# Shaping a minibinder for a polyhydroxyalkanoic acid system protein

How do you cover oily side chains without stranding the polar groups beside them? This site on a polyhydroxyalkanoic acid system protein from Zooshikellaceae mixes methionine, isoleucine and phenylalanine with hydroxyls and amides. Burying the first kind generally pays, while burying the second costs energy unless new hydrogen bonds replace those to water.

The target sequence: MANIEIKRTHGTTIEKAKQAVQQIADEMQSSMGLTCQWDSDYHLTFKQTGVQGSIKVTEERVEIDVKLNAIMKAFKGTIEQQINQRLDKLIKS

The starting binder, 81 residues long: SRAAARAFGYNLRQLEPSEDEEDGFEDLYDIGVIALERLGLGAEPTRRDRRSFRRIFNEVSRDEFLREFEESKRAMLAALQ

A model of the two together, with the target as the first chain:
Amino acid sequence: MANIEIKRTHGTTIEKAKQAVQQIADEMQSSMGLTCQWDSDYHLTFKQTGVQGSIKVTEERVEIDVKLNAIMKAFKGTIEQQINQRLDKLIKS
Amino acid sequence: SRAAARAFGYNLRQLEPSEDEEDGFEDLYDIGVIALERLGLGAEPTRRDRRSFRRIFNEVSRDEFLREFEESKRAMLAALQ
């Protein structure tokens, strides 16, 4: 069961939405200790201490699921807000 | 930056939880803020985040929180080596 579930209609092409997800992944990888990996063409997984999850890109949506440990659950709202803000910047609606 | 990352790792090694319940909260909250910053999303903790942290701190057992703290500290230090 994911602590953060975001389903966002991207309103663009699947390839442009994938590019936006790649940019978010690049930003997260520039921080220490994060591992991001595309498990298939449109499914990315990521893992860091206390945070793990996936991002799926479909023809219509970007779907993000994040699992947080007890410490990180306290920041759930702030983490979710930052993810949504980055999606807003990268996926024009 | 890498310099900030090394300073972060060094400071983390100095962080130890207090036996006092109020001091223990602050220590655990500090590690949570550090972990939040390491996500690389530019997230900053809010007053609401601190209230949520206190609620969770009060809901879970002290042993569970200390275990989470030590696991997080160990994993962060390992990632910096």
């Amino acid at each position: 069961m994911a602590n953060i579930e975001i389903k966002r209609t991207h309103g663009t092409t699947i390839e442009k939405a994938k590019q936006a997800v790649q940019q978010i992944a690049d930003e997260m990888q520039s921080s220490m200790g994060l591992t991001c990996q595309w498990d298939s063409d449109y499914h990315l997984t990521f893992k860091q201490t206390g945070v793990q999850g996936s991002i799926k890109v479909t023809e219509e949506r970007v779907e993000i699921d994040v699992k947080l440990n007890a410490i990180m659950k306290a920041f759930k709202g702030t983490i979710e807000q930052q993810i949504n803000q980055r999606l807003d910047k990268l996926i024009k609606s | 930056s890498r310099a900030a990352a090394r300073a972060f790792g060094y400071n983390l090694r100095q962080l130890e939880p207090s036996e006092d319940e109020e001091d223990g909260f602050e220590d655990l909250y500090d590690i949570g803020v550090i972990a939040l910053e390491r996500l690389g999303l530019g997230a900053e903790p809010t007053r609401r985040d601190r209230r949520s942290f206190r609620r969770i701190f009060n809901e879970v057992s002290r042993d569970e929180f200390l275990r989470e703290f030590e696991e997080s500290k160990r994993a962060m230090l390992a990632a910096l080596q």

Every structure and binding outcome here is a computed prediction, with nothing measured at the bench. Each trial alters the best design so far, called the reference.

## Helix 2 and its neighbors

What's the binding verdict on L36F/F65V? Binder L36, in helix 2, rests against target M72, F75 and I79, while F65, in helix 4, grazes target I71. Favorable: stronger binding is predicted, and both changes enter the reference. F36 keeps leucine's partners and adds target T78, and the following loop gains contact with target I79 and Q82. The broader ring may cover this patch better, though either change could be responsible.

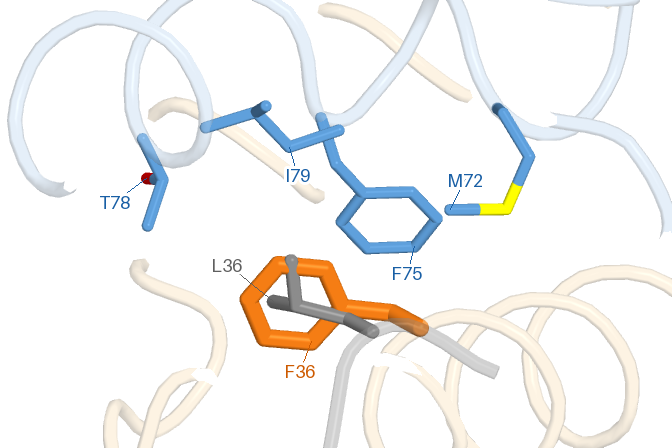
L36F, with the old side chain in gray, the new in orange, and target M72, F75, T78 and I79 in blue. Dashes in these pictures mark polar contacts in a single prediction; a bond that most other predictions lack is treated as absent in the text.

If we introduce G32V/A35M, should we expect improvement? In helix 2, G32 skims target I71 and F75, and A35 skims target M72. No, expect a steep decline. The binder has no reliable predicted placement, perhaps because one or both larger side chains crowd the interface.

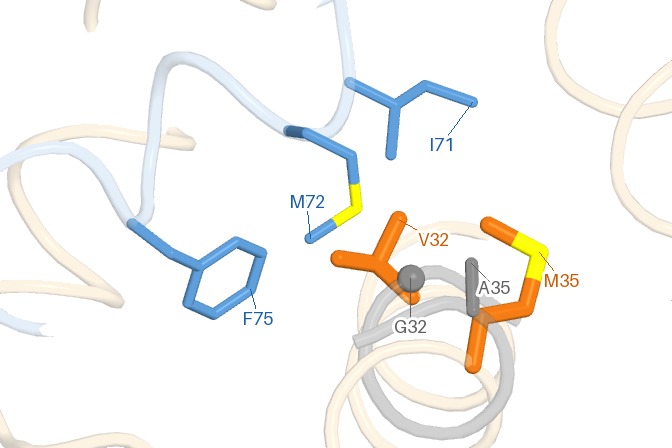
G32V/A35M beside target I71, M72 and F75.

Is binding diminished by E64L, which replaces a helix 4 glutamate with no consistent target partner? Yes, predicted binding drops sharply. No dependable bound arrangement emerges, and the contacts do not explain why.

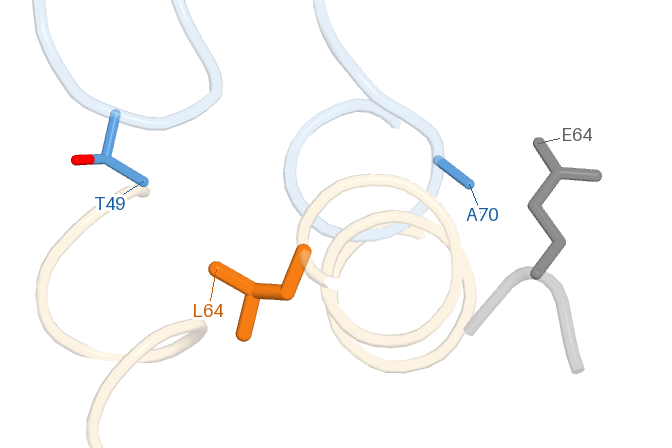
E64L overlaid on the reference's pose, near target T49 and A70.

Would binding suffer with G32I/F53V? G32 lies at the edge of target I71 and F75, while F53, in helix 3, presses against both and target A74. Yes, it is predicted to suffer badly, leaving the binder's position uncertain. Crowding at 32, loss of the ring at 53, or both could be responsible.

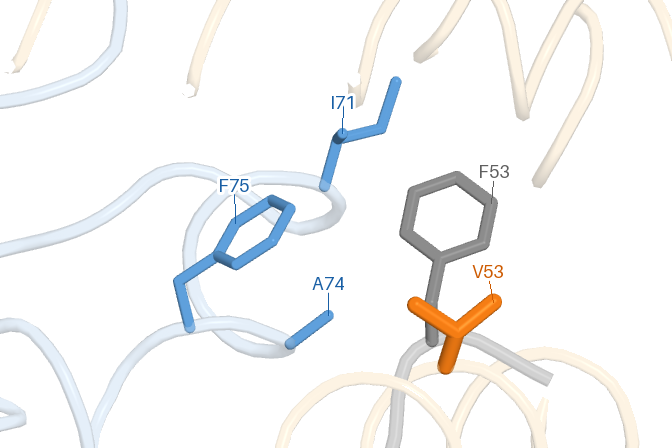
F53V facing target I71, A74 and F75.

What's the verdict on G32A/S72Y? G32 has only those faint contacts, and S72, in helix 4, brushes target T49. Favorable: modelled binding improves, and both changes carry forward. A32 meets target F75. Y72 lies against target T49 and I71, and hydrogen-bonds to target N69 and the T49 backbone. A methyl may fit where branched side chains do not, and tyrosine offers both a nonpolar face and a hydroxyl, but their contributions cannot be separated.

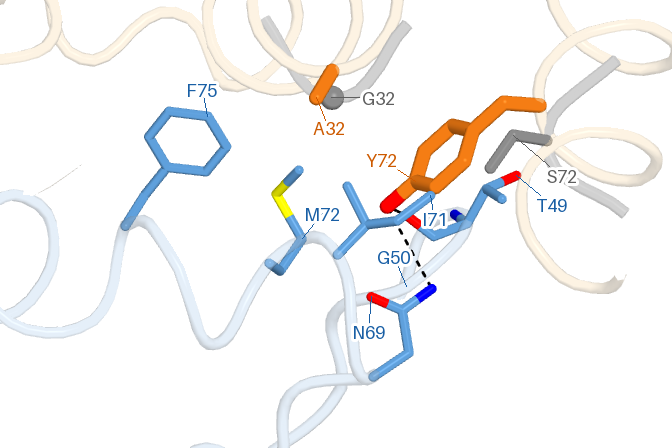
G32A/S72Y among target T49, G50, N69, I71, M72 and F75.

How does binding fare with F36L/K73Y? F36 covers target F75, T78 and I79, whereas binder K73 has no regular partner. Unfavorably: weaker binding is predicted. L36 misses target T78, Y73 finds no lasting contact, and binder Y72 loses its bond to the target backbone. This fits a preference for phenylalanine at 36 without proving it.

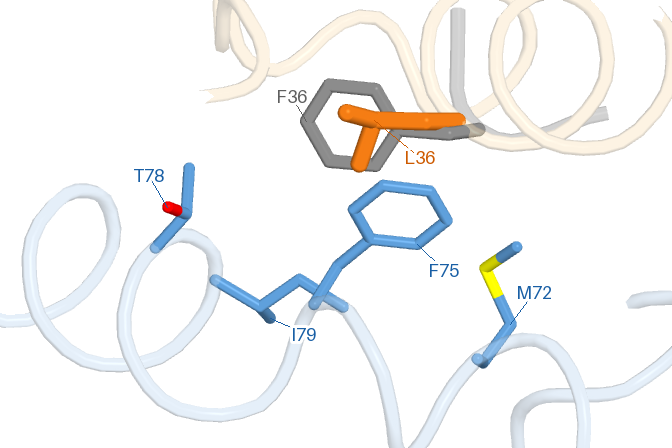
F36L against target M72, F75, T78 and I79.

## Polar contacts and nearby packing

Should we expect D49I/E64Y to improve the binder? D49, in helix 3, touches target F75 and hydrogen-bonds to target T78, and E64 now contacts target A70. No, expect a large decline, with no trustworthy pose. Isoleucine's side chain cannot make that hydrogen bond, but replacing E64 was already costly alone, so either change may be at fault.

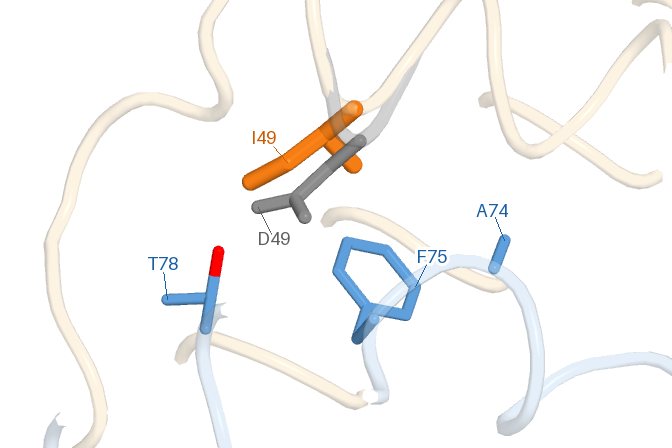
D49I near target A74, F75 and T78.

Is binding diminished in the L39Q/E68L variant? L39, in helix 2, nestles against target V51 and I79. E68, in helix 4, lies along target N69, A70 and I71, hydrogen-bonding to the backbone of the latter two. Yes, computed binding is greatly diminished. Q39 bonds to target Q48 but leaves I79, and L68 retains only target I71. Both swaps plausibly mismatch their surroundings, putting an amide by an oily patch and a hydrocarbon by backbone donors.

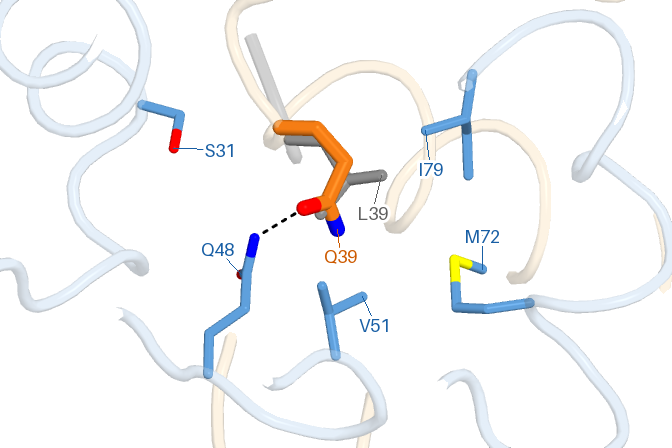
L39Q among target S31, Q48, V51, M72 and I79.

Would binding suffer with V65M, given that V65 now leans on target I71? Yes, it is predicted to suffer. M65 has no stable target contact, binder I56 loses target A70, and binder E68 loses part of its hold. The long, flexible side chain may sit poorly here, though the contacts do not settle the cause.

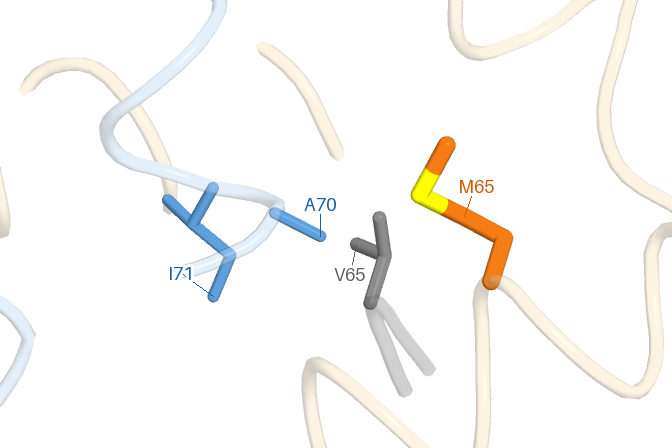
V65M beside target A70 and I71.

What's the verdict on G40N/D49W? Loop residue G40 lightly touches target E27, S30, S31 and R86, while D49 engages target F75 and T78. Unfavorable, with much weaker predicted binding. N40 meets target S31 and W49 still hydrogen-bonds to target T78, but binder Y29 and P45 lose target F75. Tryptophan's bulk may displace them, or the loop may need glycine's flexibility.

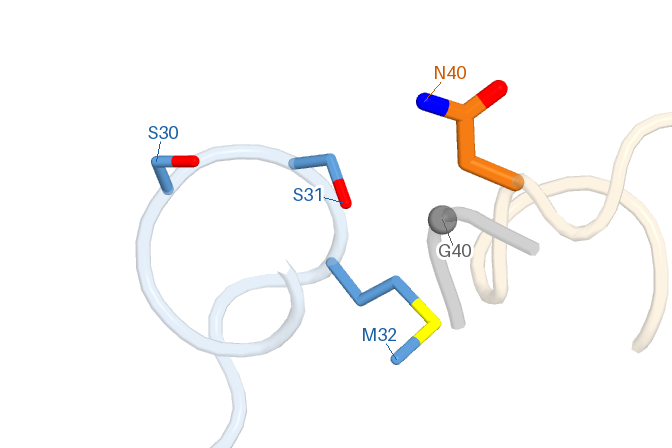
G40N next to target S30, S31 and M32.

What's the binding verdict on A35V/E68R? A35 just reaches target M72, and E68 bonds to the backbone of target A70 and I71. Unfavorable: modelled binding is far weaker. V35 makes fuller contact with target M72, but R68 keeps only its packing against target I71, and Y72 loses its backbone bond. A likely problem is that arginine donates hydrogen bonds where glutamate accepted them.

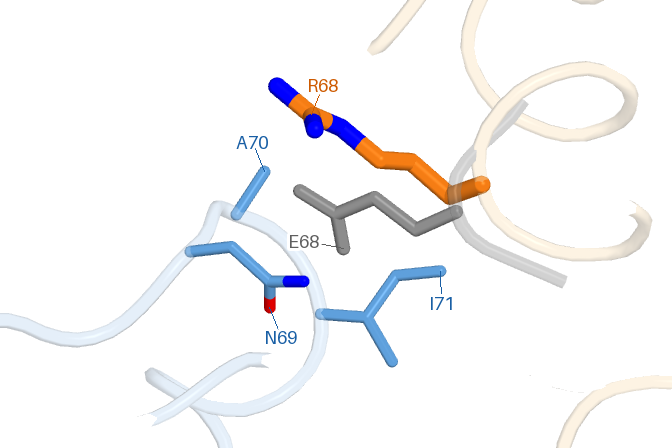
E68R alongside target N69, A70 and I71.

## Helix 4 and the end of helix 2

If we introduce R38Y/Y72M, should the binder improve? R38 bonds through its backbone to target S31, and Y72 engages target T49, N69 and I71. No, expect no meaningful change, so the reference stays. Y38 meets target Q48, and the new methionine touches target T49, I71 and M72. Added packing may offset the missing hydrogen bonds. Binder I56 and E68 lose the same contacts as with V65M, so those losses need not be decisive.

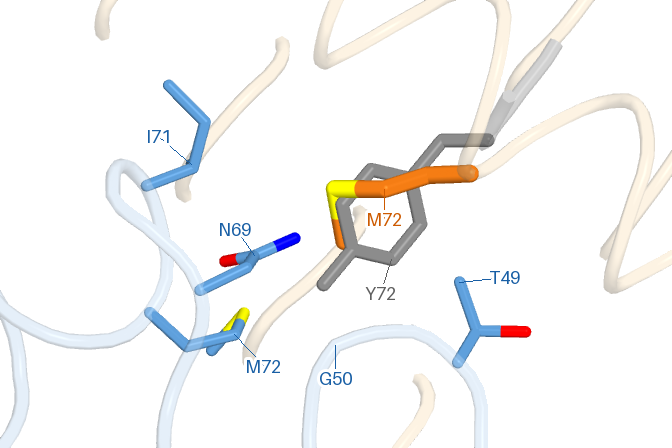
Y72M among target T49, G50, N69, I71 and M72.

Is binding diminished by V65L, another replacement for the valine against target I71? No, predicted binding is enhanced, and L65 joins the reference. It only grazes target A70 and I71, so contacts do not explain the gain. Leucine's shape may simply fit helix 4 better than that of valine or methionine.

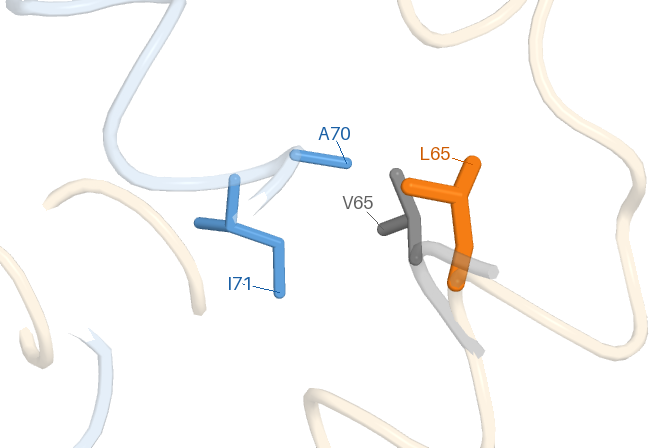
V65L near target A70 and I71.

Would binding suffer with R38N/E68Q? R38 now only brushes target S31 and M32, while E68 still holds target N69, A70 and I71. No, it is predicted to hold steady, and the reference is kept. N38 skims target M32, and Q68 preserves both backbone bonds, presumably through its amide oxygen.

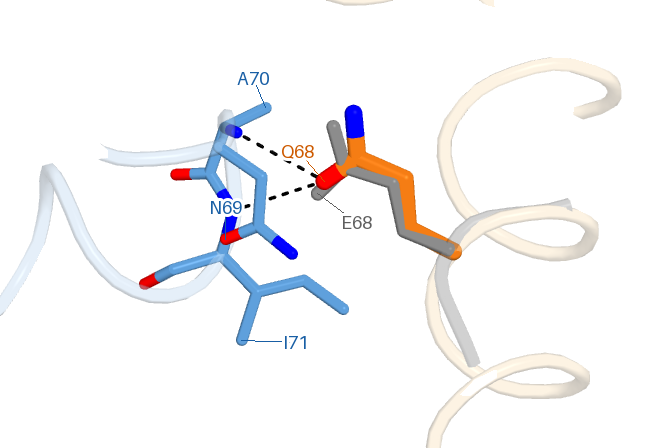
E68Q facing target N69, A70 and I71.

What's the verdict on A35E/L39V? A35 grazes target M72, and L39 sits among target M32, V51, M72 and I79. Unfavorable, with weaker computed binding. E35 still scarcely reaches target M72, and V39 makes only glancing contact with target Q48, V51 and M72. Valine is probably too short, although the new charge may also cost something.

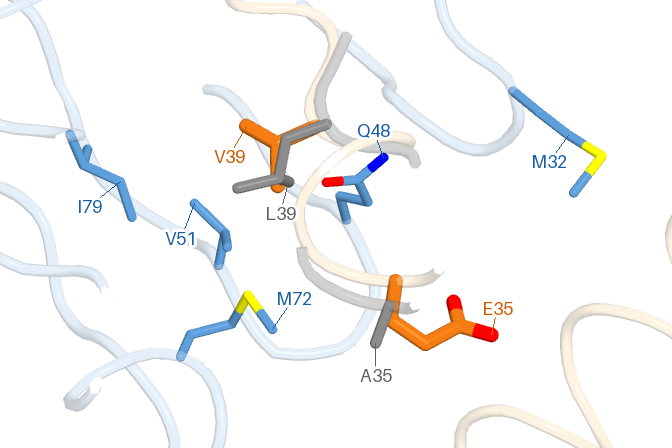
A35E/L39V with target M32, Q48, V51, M72 and I79.

What's the binding verdict on E68Q alone, replacing the glutamate bonded to the backbone of target A70 and I71? Indifferent: no real change is predicted, and E68 stays. Q68 keeps those bonds and adds one to target N69, suggesting that accepting hydrogen bonds matters more here than carrying a charge.

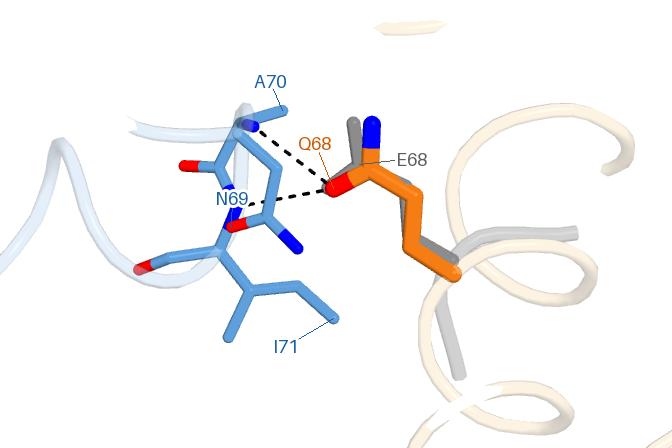
E68Q on its own, beside target N69, A70 and I71.

## The interface as a whole

The best design carries G32A/L36F/F65L/S72Y. It is predicted to bind far better than the start, with a confidently modelled interface.

Its sequence: SRAAARAFGYNLRQLEPSEDEEDGFEDLYDIAVIAFERLGLGAEPTRRDRRSFRRIFNEVSRDELLREFEEYKRAMLAALQ

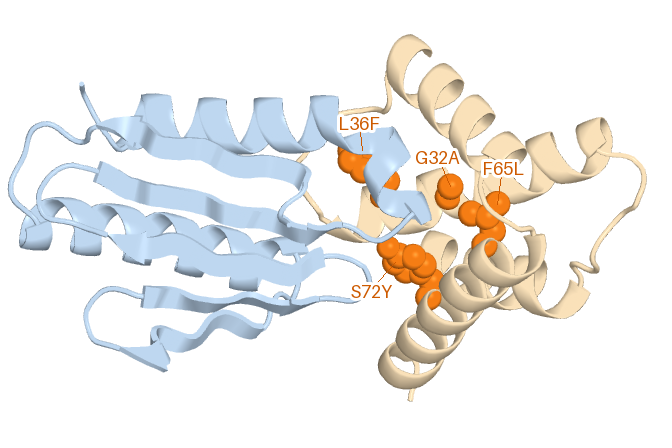
The final complex, with the target in pale blue, the binder in pale orange and the changed side chains as orange spheres.

The predictions favor a nonpolar cover for target F75, built from binder Y29, A32, V33, F36 and P45, with F53 and I56 against neighboring target A74. The best combination has a small residue at 32, a ring at 36, and a leucine at 39 long enough to reach target M32, V51, M72 and I79.

Around that core, they favor well-placed polar groups: glutamate or glutamine at 68 for the backbone of target A70 and I71, and aspartate at 49 for target T78. Position 72 appears to suit a sizable side chain against target T49 and I71, and leucine is the preferred residue of those tried at 65.

They argue directly against leucine at 64 and methionine at 65. Less certainly, since these changes came in pairs, they discourage branching at 32, enlarging A35 or G40, shrinking F53, a short or polar residue at 39, a hydrophobic one at 49, and any side chain at 68 that cannot accept a hydrogen bond.